The binder covers a helical, largely acidic face of a YozE SAM-like domain-containing protein from Vagococcus, where aspartates and glutamates lie among aliphatic, aromatic and other polar side chains. The binder is a nanobody of 119 residues, numbered sequentially along the chain rather than by an antibody convention. All structures and binding outcomes here are computed, not measured.

Target sequence: MRNKSFHQFVQTKRNPKATDALATLAEEICQDSQFPRFSTEYNEISRYLEDSVNYVQSMDHFDVLWQQYEENT

Starting nanobody: EVQLVESGGGVVQPGGSLRLSCAASGSIDRSNLMAWYRQAPGKQRELVALIISDGLTVSADSVKGRFTISRVNAKDTVYLQMNSLRPEDTALYYCYMMQRWDPEQFEYWGQGTLVTVSS

Co-folded model of the target and the binder:
Amino acid sequence: MRNKSFHQFVQTKRNPKATDALATLAEEICQDSQFPRFSTEYNEISRYLEDSVNYVQSMDHFDVLWQQYEENT
Amino acid sequence: EVQLVESGGGVVQPGGSLRLSCAASGSIDRSNLMAWYRQAPGKQRELVALIISDGLTVSADSVKGRFTISRVNAKDTVYLQMNSLRPEDTALYYCYMMQRWDPEQFEYWGQGTLVTVSS
Repeated sequence: MRNKSFHQFVQTKRNPKATDALATLAEEICQDSQFPRFSTEYNEISRYLEDSVNYVQSMDHFDVLWQQYEENT
Repeated sequence: EVQLVESGGGVVQPGGSLRLSCAASGSIDRSNLMAWYRQAPGKQRELVALIISDGLTVSADSVKGRFTISRVNAKDTVYLQMNSLRPEDTALYYCYMMQRWDPEQFEYWGQGTLVTVSS
């Protein structure tokens, strides 16, 4: 059972000094005011990132962040 | 449907090395995430290392510098090279795959291969 949304989890992973692909995606998600910030559902977030934003270089990077989220829940 | 078959587990002394292999077969999407997880007695299953299709890898802090995940292009096989093994690395190691576009299952698990590090 999850107490934390994906957006909340990603906020704990912010590293403004890092320039790698995962850190870049994490920062974009945190700065996205339209992000589904209460969601805990892979399909909802995946569709949002594919359909509604232009900052995702690869959905594979999202999958990495998602696995880290799953491990912390 | 995907099957994952692990191999390479065994008994080794502290400081030793082992190489685990995971062969995937079936309906493999080119865009997938593969990983090694481990579970020691009395502990929760934890991520050890992952690799995605472009070669990006992530490893747990507890194994950084000692374990390396790799994948051979055009093969559906992932390896975990484990060096400088310690007793706390003793666990059942599971291969894992996640496929975003899988028509049947989002994720797959292998049966596990046992690694024992003892004197």

At the start, the binder's L33 in CDR1 and L50 and I52 in CDR2 gather around target V64. Binder Y37 and Y96 hydrogen-bond to target Q67, and R100 in CDR3 forms salt bridges with target D60 and D63. All replacements are made in the binder, each on the best design so far, the incumbent.

Round 1. I28V with Q105R is likely, relative to the starting design, beneficial for binding the target. Position 28 in CDR1 makes no lasting contact as either residue. In CDR3, Q105 also has no steady partner, but R105 rests against target Y42 and forms a salt bridge with E70. A long cationic side chain suits this aromatic and acidic pair and probably supplies the gain, though it is not tested alone. Meanwhile binder R100 and F106 lose their packing with Y42, and binder D102 and E107 come near the like charges of target E50 and E70. Both replacements are carried forward.

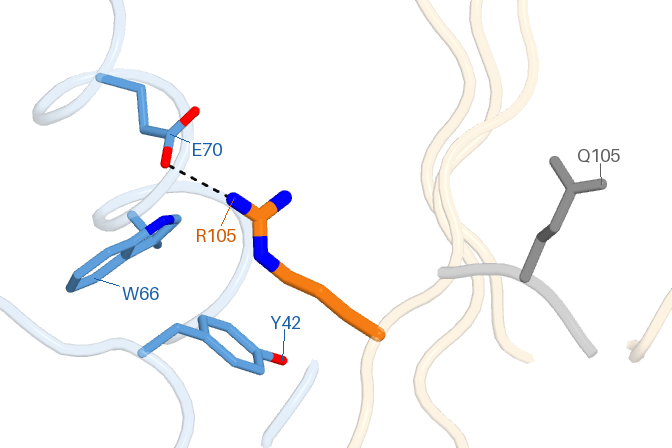
Q105R beside target Y42, W66 and E70, with the old binder laid onto the new pose and, as in every close-up, the old side chain gray, the new one orange and target residues blue. Only one of the repeated predictions is pictured each time, with dashes for its possible hydrogen bonds; the discussion ignores those that don't recur across predictions.

Round 2. Carrying I52Y and D102N, the binder is predicted to attach much less firmly. In the incumbent, I52 lies against target D60 and V64, and D102 sits by target E50. The variant cannot be placed reliably, so its contacts are unknown. Neutralizing D102 should ease repulsion, which makes crowding by the tyrosine ring the more plausible cause. The incumbent stays.

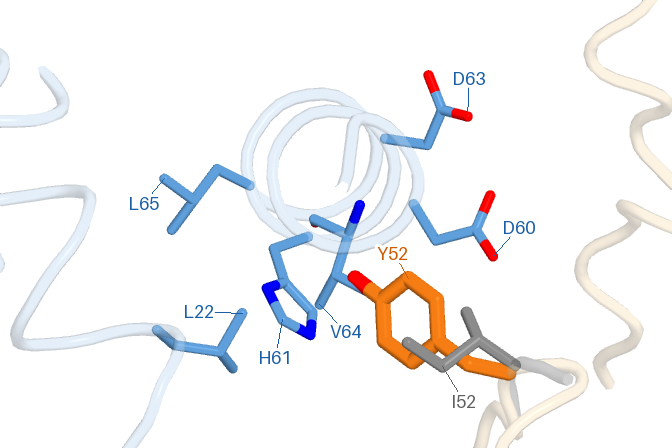
I52Y, with the variant laid onto the earlier design's pose, near target L22, D60, H61 and V64.

Round 3. P103L with E104R: a better binder, by prediction. P103 in CDR3 only grazes the target, whereas L103 settles against target S46, R47 and E50. R104 remains peripheral, but trading an acid for a base should suit this acidic face. The like-charge approaches of binder D102 and E107 disappear, and R105 gains a hydrogen bond to target Q67. Packing, charge and release from proline's rigid backbone may all contribute. Both replacements are kept.

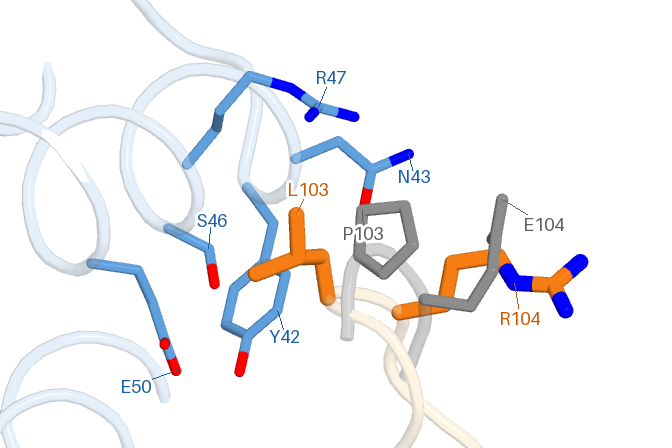
P103L and E104R beside target Y42, N43, S46, R47 and E50.

Round 4. Carrying I52N and R104L, the modelled complex appears far less stable than the incumbent. N52 still touches target V64 but lets go of D60, while L104 is as marginal as R104. Binder D54 loses its hydrogen bond to target H61 and approaches the like-charged D60, and binder L33 comes off target D63. A polar amide seems a poor substitute for isoleucine in this cluster, although the lost positive charge may also matter. Neither replacement is kept.

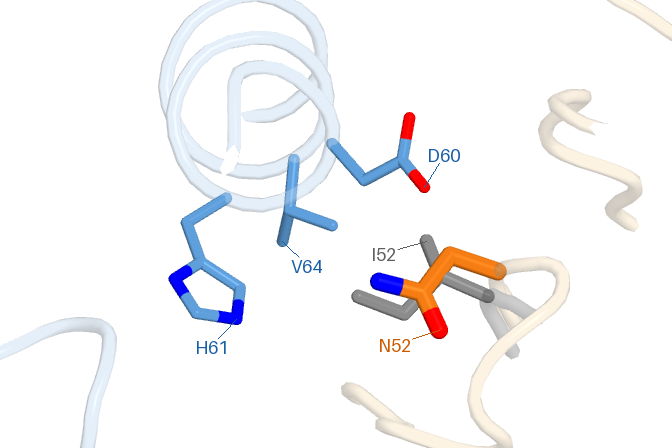
I52N beside target D60, H61 and V64.

Round 5. For the binder carrying L33Y and R105I, the computed association is strongly disfavored relative to the incumbent. L33 spans target D63, V64 and Q67, while R105 lies along target Y42 and W66 and hydrogen-bonds to Q67. No trustworthy arrangement emerges for the variant. Tyrosine may be too large for the leucine's place, and an isoleucine side chain offers neither charge nor hydrogen bonds, so either could be responsible. The incumbent stands.

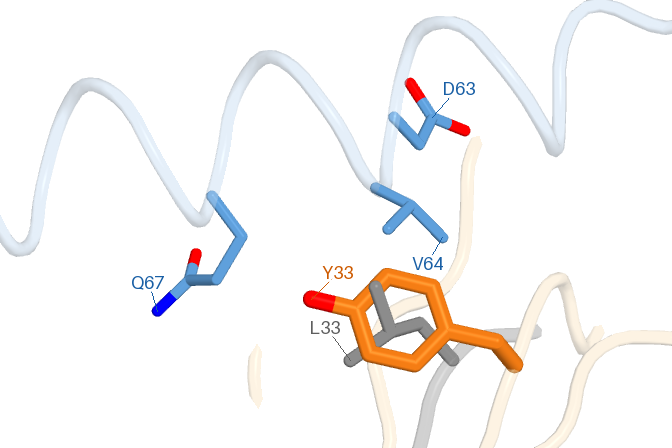
L33Y beside target D63, V64 and Q67.

Round 6. L33I with I52M seems to diminish predicted affinity sharply. M52 keeps the contacts with target D60 and V64, but I33 retains only D63, giving up V64 and Q67. Further away, binder L50 leaves Q67, and Y37 takes over from L47 at target E71. Both replacements are hydrophobic, which suggests that this patch depends on side-chain shape as well as nonpolar character. The pair is discarded.

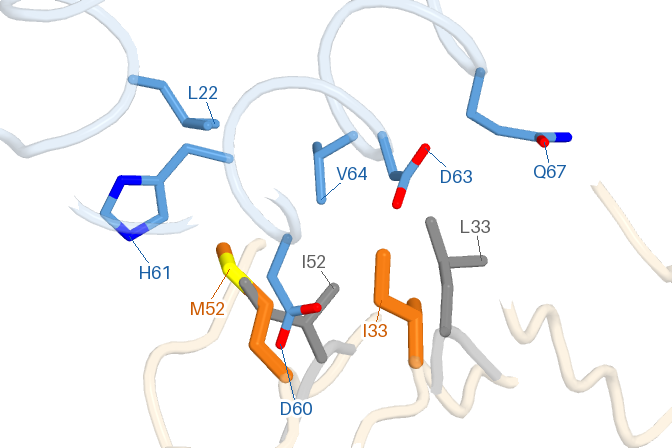
I52M and L33I near target D60, D63, V64 and Q67.

Round 7. L56I with R100D is expected, relative to the incumbent, to be highly detrimental to binding. L56 in CDR2 touches target L22. R100 lies against target Y42 and M59 and pairs with D60 and D63. The variant has no dependable placement, but an aspartate facing those two acids would turn attraction into repulsion, the likeliest explanation. The incumbent is unchanged.

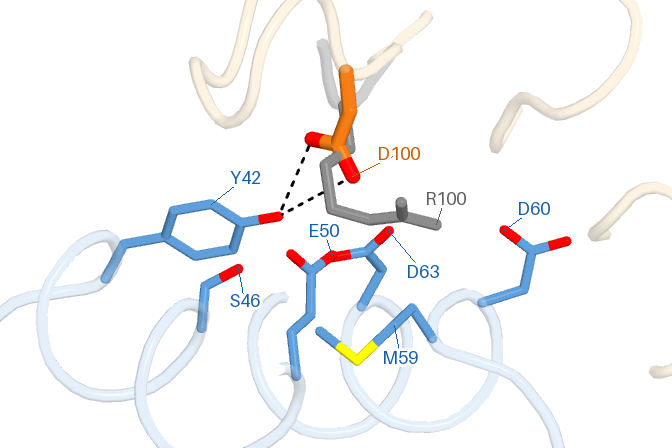
R100D among target Y42, E50, M59, D60 and D63.

Round 8. Carrying M98Q and L103G, the binder is predicted to attach less firmly. Q98 in CDR3 exchanges methionine's packing against target D63 for hydrogen bonds to D63 and Q67. G103 makes a backbone hydrogen bond to target S46 but has no side chain to cover S46, R47 and E50. Binder R105 also loses target W66 and Q67. The new hydrogen bonds apparently do not repay these losses, and the pair is dropped.

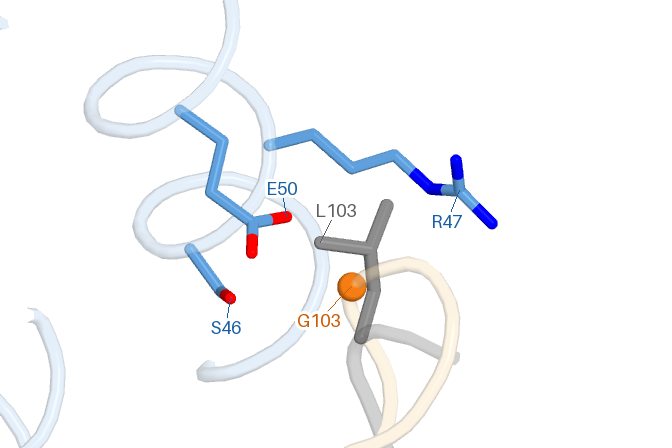
L103G beside target S46, R47 and E50.

Round 9. T57S with L103S: a better predicted binder. Position 57 in CDR2 has no steady contact before or after. S103 makes the backbone hydrogen bond to target S46 seen with glycine, yet keeps packing against S46 and R47 and adds a hydrogen bond to E50. The backbone of binder D102 now bonds to R47, and R104 meets target N43, although binder D54 loses its bond to H61. A small hydroxyl side chain plausibly lets the loop sit snugly on this polar patch. Both replacements enter the incumbent.

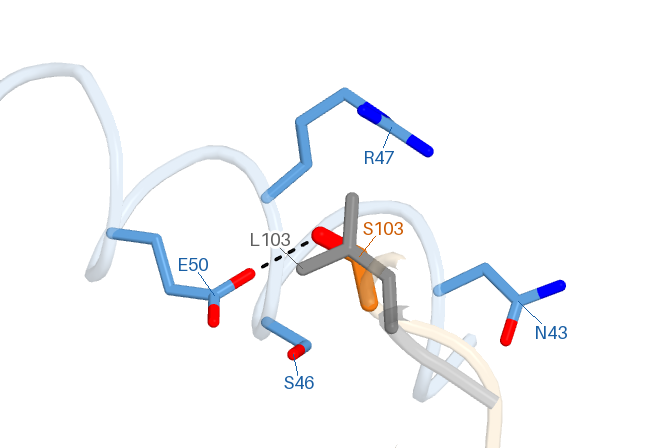
L103S beside target N43, S46, R47 and E50.

Round 10. Carrying S103P and R104E, the modelled complex appears less stable than the incumbent. Both positions revert to their starting residues and only skim the target. The serine's hydrogen bonds to target S46 and E50 vanish, as does the packing with N43, and binder D102 loses its backbone bond to R47 and nears E50 again. Proline lacks both a hydroxyl and a backbone NH, and glutamate adds negative charge, so both probably cost something. The incumbent holds.

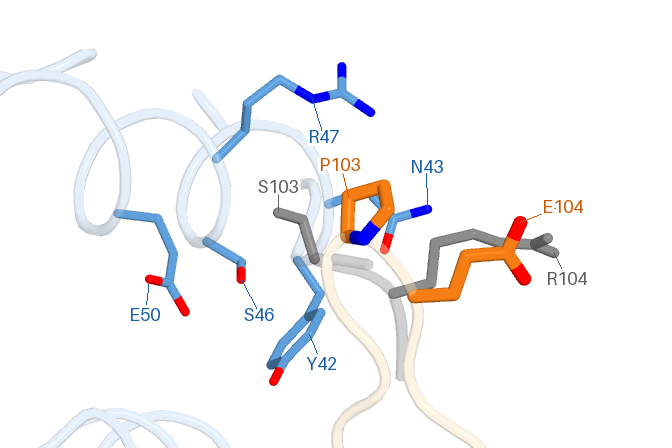
S103P and R104E beside target Y42, N43, S46, R47 and E50.

Round 11. For the binder carrying D102E and R105K, the computed association is on par with the incumbent. K105 reproduces arginine's packing with target Y42 and W66 and its salt bridge to E70, so either long cation seems to serve. E102 gives up the salt bridge and backbone hydrogen bond to target R47 with no evident net cost. The incumbent is retained.

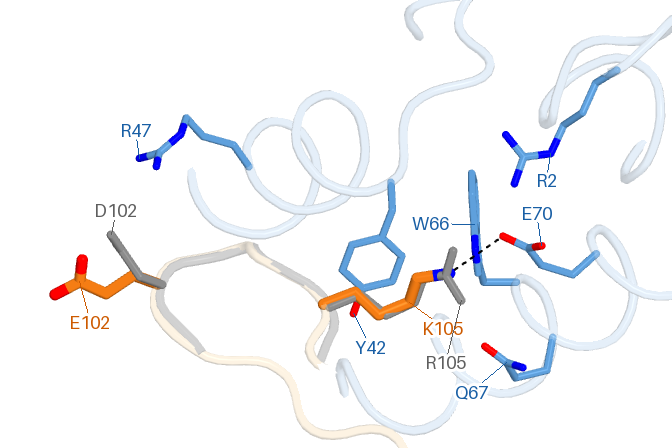
R105K and D102E near target Y42, R47, W66 and E70.

Round 12. L50W with R100N seems to diminish predicted affinity greatly. L50 fits against target V64 and Q67. R100 by now pairs with target E50, D60 and D63 and hydrogen-bonds to the backbone of M59. The variant's position on the target is too uncertain to read. Asparagine lacks the reach and charge for that network, and tryptophan may overfill the leucine's space, but the two effects cannot be separated. Neither is carried forward.

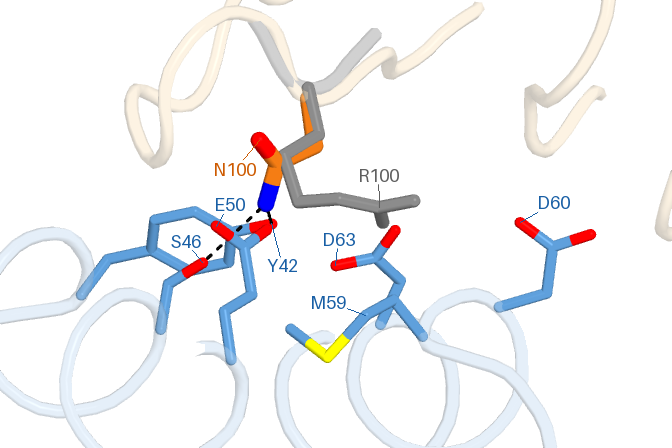
R100N among target Y42, E50, M59, D60 and D63.

Round 13. L33Y with D102V is predicted, relative to the incumbent, to be very detrimental to binding. Y33 touches target D63 and Q67 but not V64, and binder I52 loses V64 too. The hydrogen bonds from binder S31 to target D60 and from the L47 backbone to target E71 also go. V102 releases target R47, but a similar loss is tolerated in round 11, so suspicion falls mainly on the tyrosine. The incumbent stays.

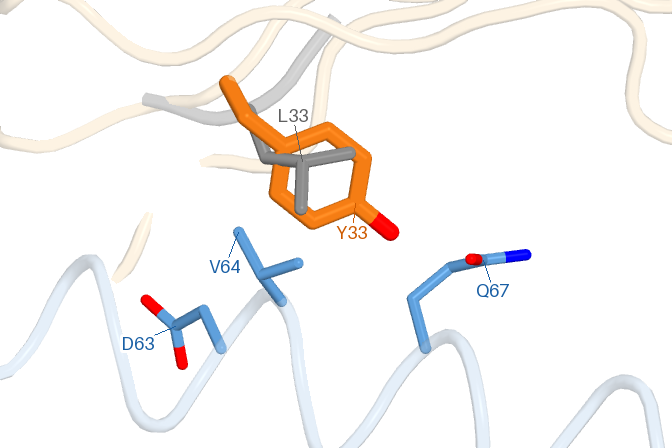
L33Y with target D63, V64 and Q67.

Round 14. Carrying D102S and R104H, the binder is expected to attach with about equal firmness. S102 merely brushes target R47, while H104 preserves the packing against target N43. The salt bridge at 102 again looks dispensable. A full positive charge at 104 may be too, although removing an acid and a base together leaves the loop's net charge about the same. The pair is not adopted.

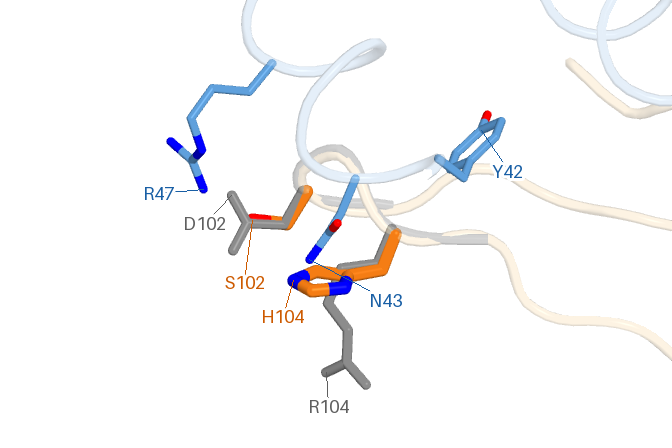
R104H and D102S beside target Y42, N43 and R47.

Round 15. S31K with L56F: a worse binder, by prediction. S31 in CDR1 hydrogen-bonds to target D60, whereas K31 hardly engages S58 or D60 despite its complementary charge. F56 keeps target L22 and adds V64. The lost hydrogen bond may outweigh the added packing, though a cost from the larger ring cannot be excluded. The incumbent remains.

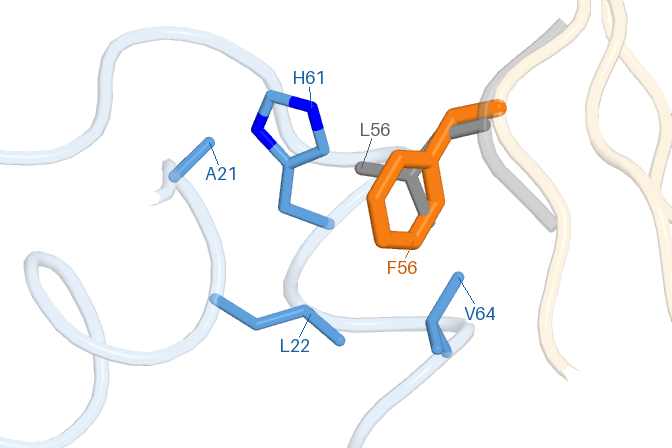
L56F beside target A21, L22, H61 and V64.

Round 16. Carrying I52T and M98Q, the modelled complex appears much less stable than the incumbent. T52 keeps target D60 but no longer reaches V64, and Q98 again hydrogen-bonds to target D63 and Q67. Binder R100 loses its salt bridge to D60, binder D54 approaches that same acid, and R105 leaves target W66. As in round 4, a smaller polar residue at 52 may unsettle the region around D60, though Q98 could share the blame. Both are rejected.

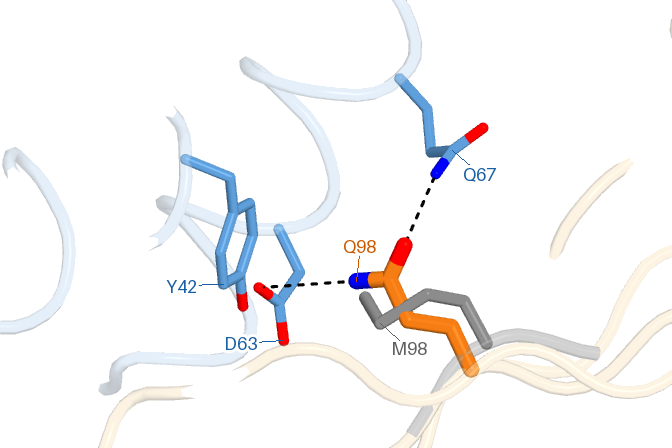
M98Q beside target Y42, D63 and Q67.

The best design overall is the incumbent from round 9, carrying I28V, T57S, P103S, E104R and Q105R. It is predicted to bind far better than the start, and its interface is modelled with confidence.

Final nanobody: EVQLVESGGGVVQPGGSLRLSCAASGSVDRSNLMAWYRQAPGKQRELVALIISDGLSVSADSVKGRFTISRVNAKDTVYLQMNSLRPEDTALYYCYMMQRWDSRRFEYWGQGTLVTVSS

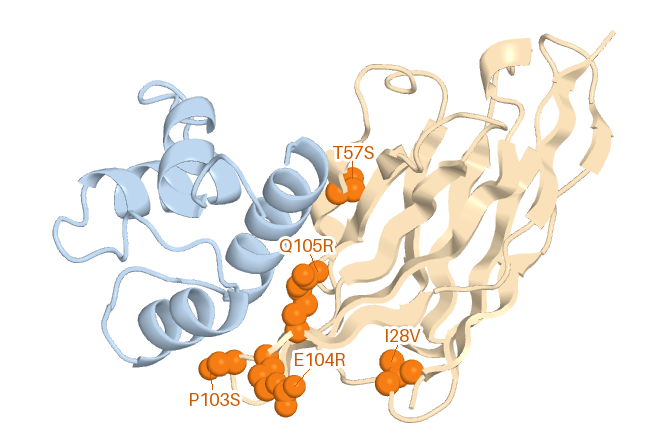
The whole final complex, with the target pale blue, the binder pale orange and the side chains that differ from the start as orange spheres.

The predictions favor a binder that keeps L33, L50 and I52 fitted around target V64 and holds R100 among target E50, D60 and D63. Every round that alters one of these four fares far worse, although the replacements always come in pairs, so individual roles remain inferences. Around this core, the favored design keeps binder S31 on target D60, Y37 and Y96 on Q67, L56 on L22 and M98 on D63.

The predicted gains appear to come from CDR3: a serine at 103 to engage target S46, R47 and E50, arginine or histidine at 104 against N43, and arginine or lysine at 105 to lie across Y42 and W66 and reach E70. Binder position 102 accepts aspartate, glutamate or serine. The predictions argue against bulky rings, polar groups or altered branching in the aliphatic cluster, a short neutral or acidic residue at 100, proline or glycine at 103, and added negative charge facing the target's acids.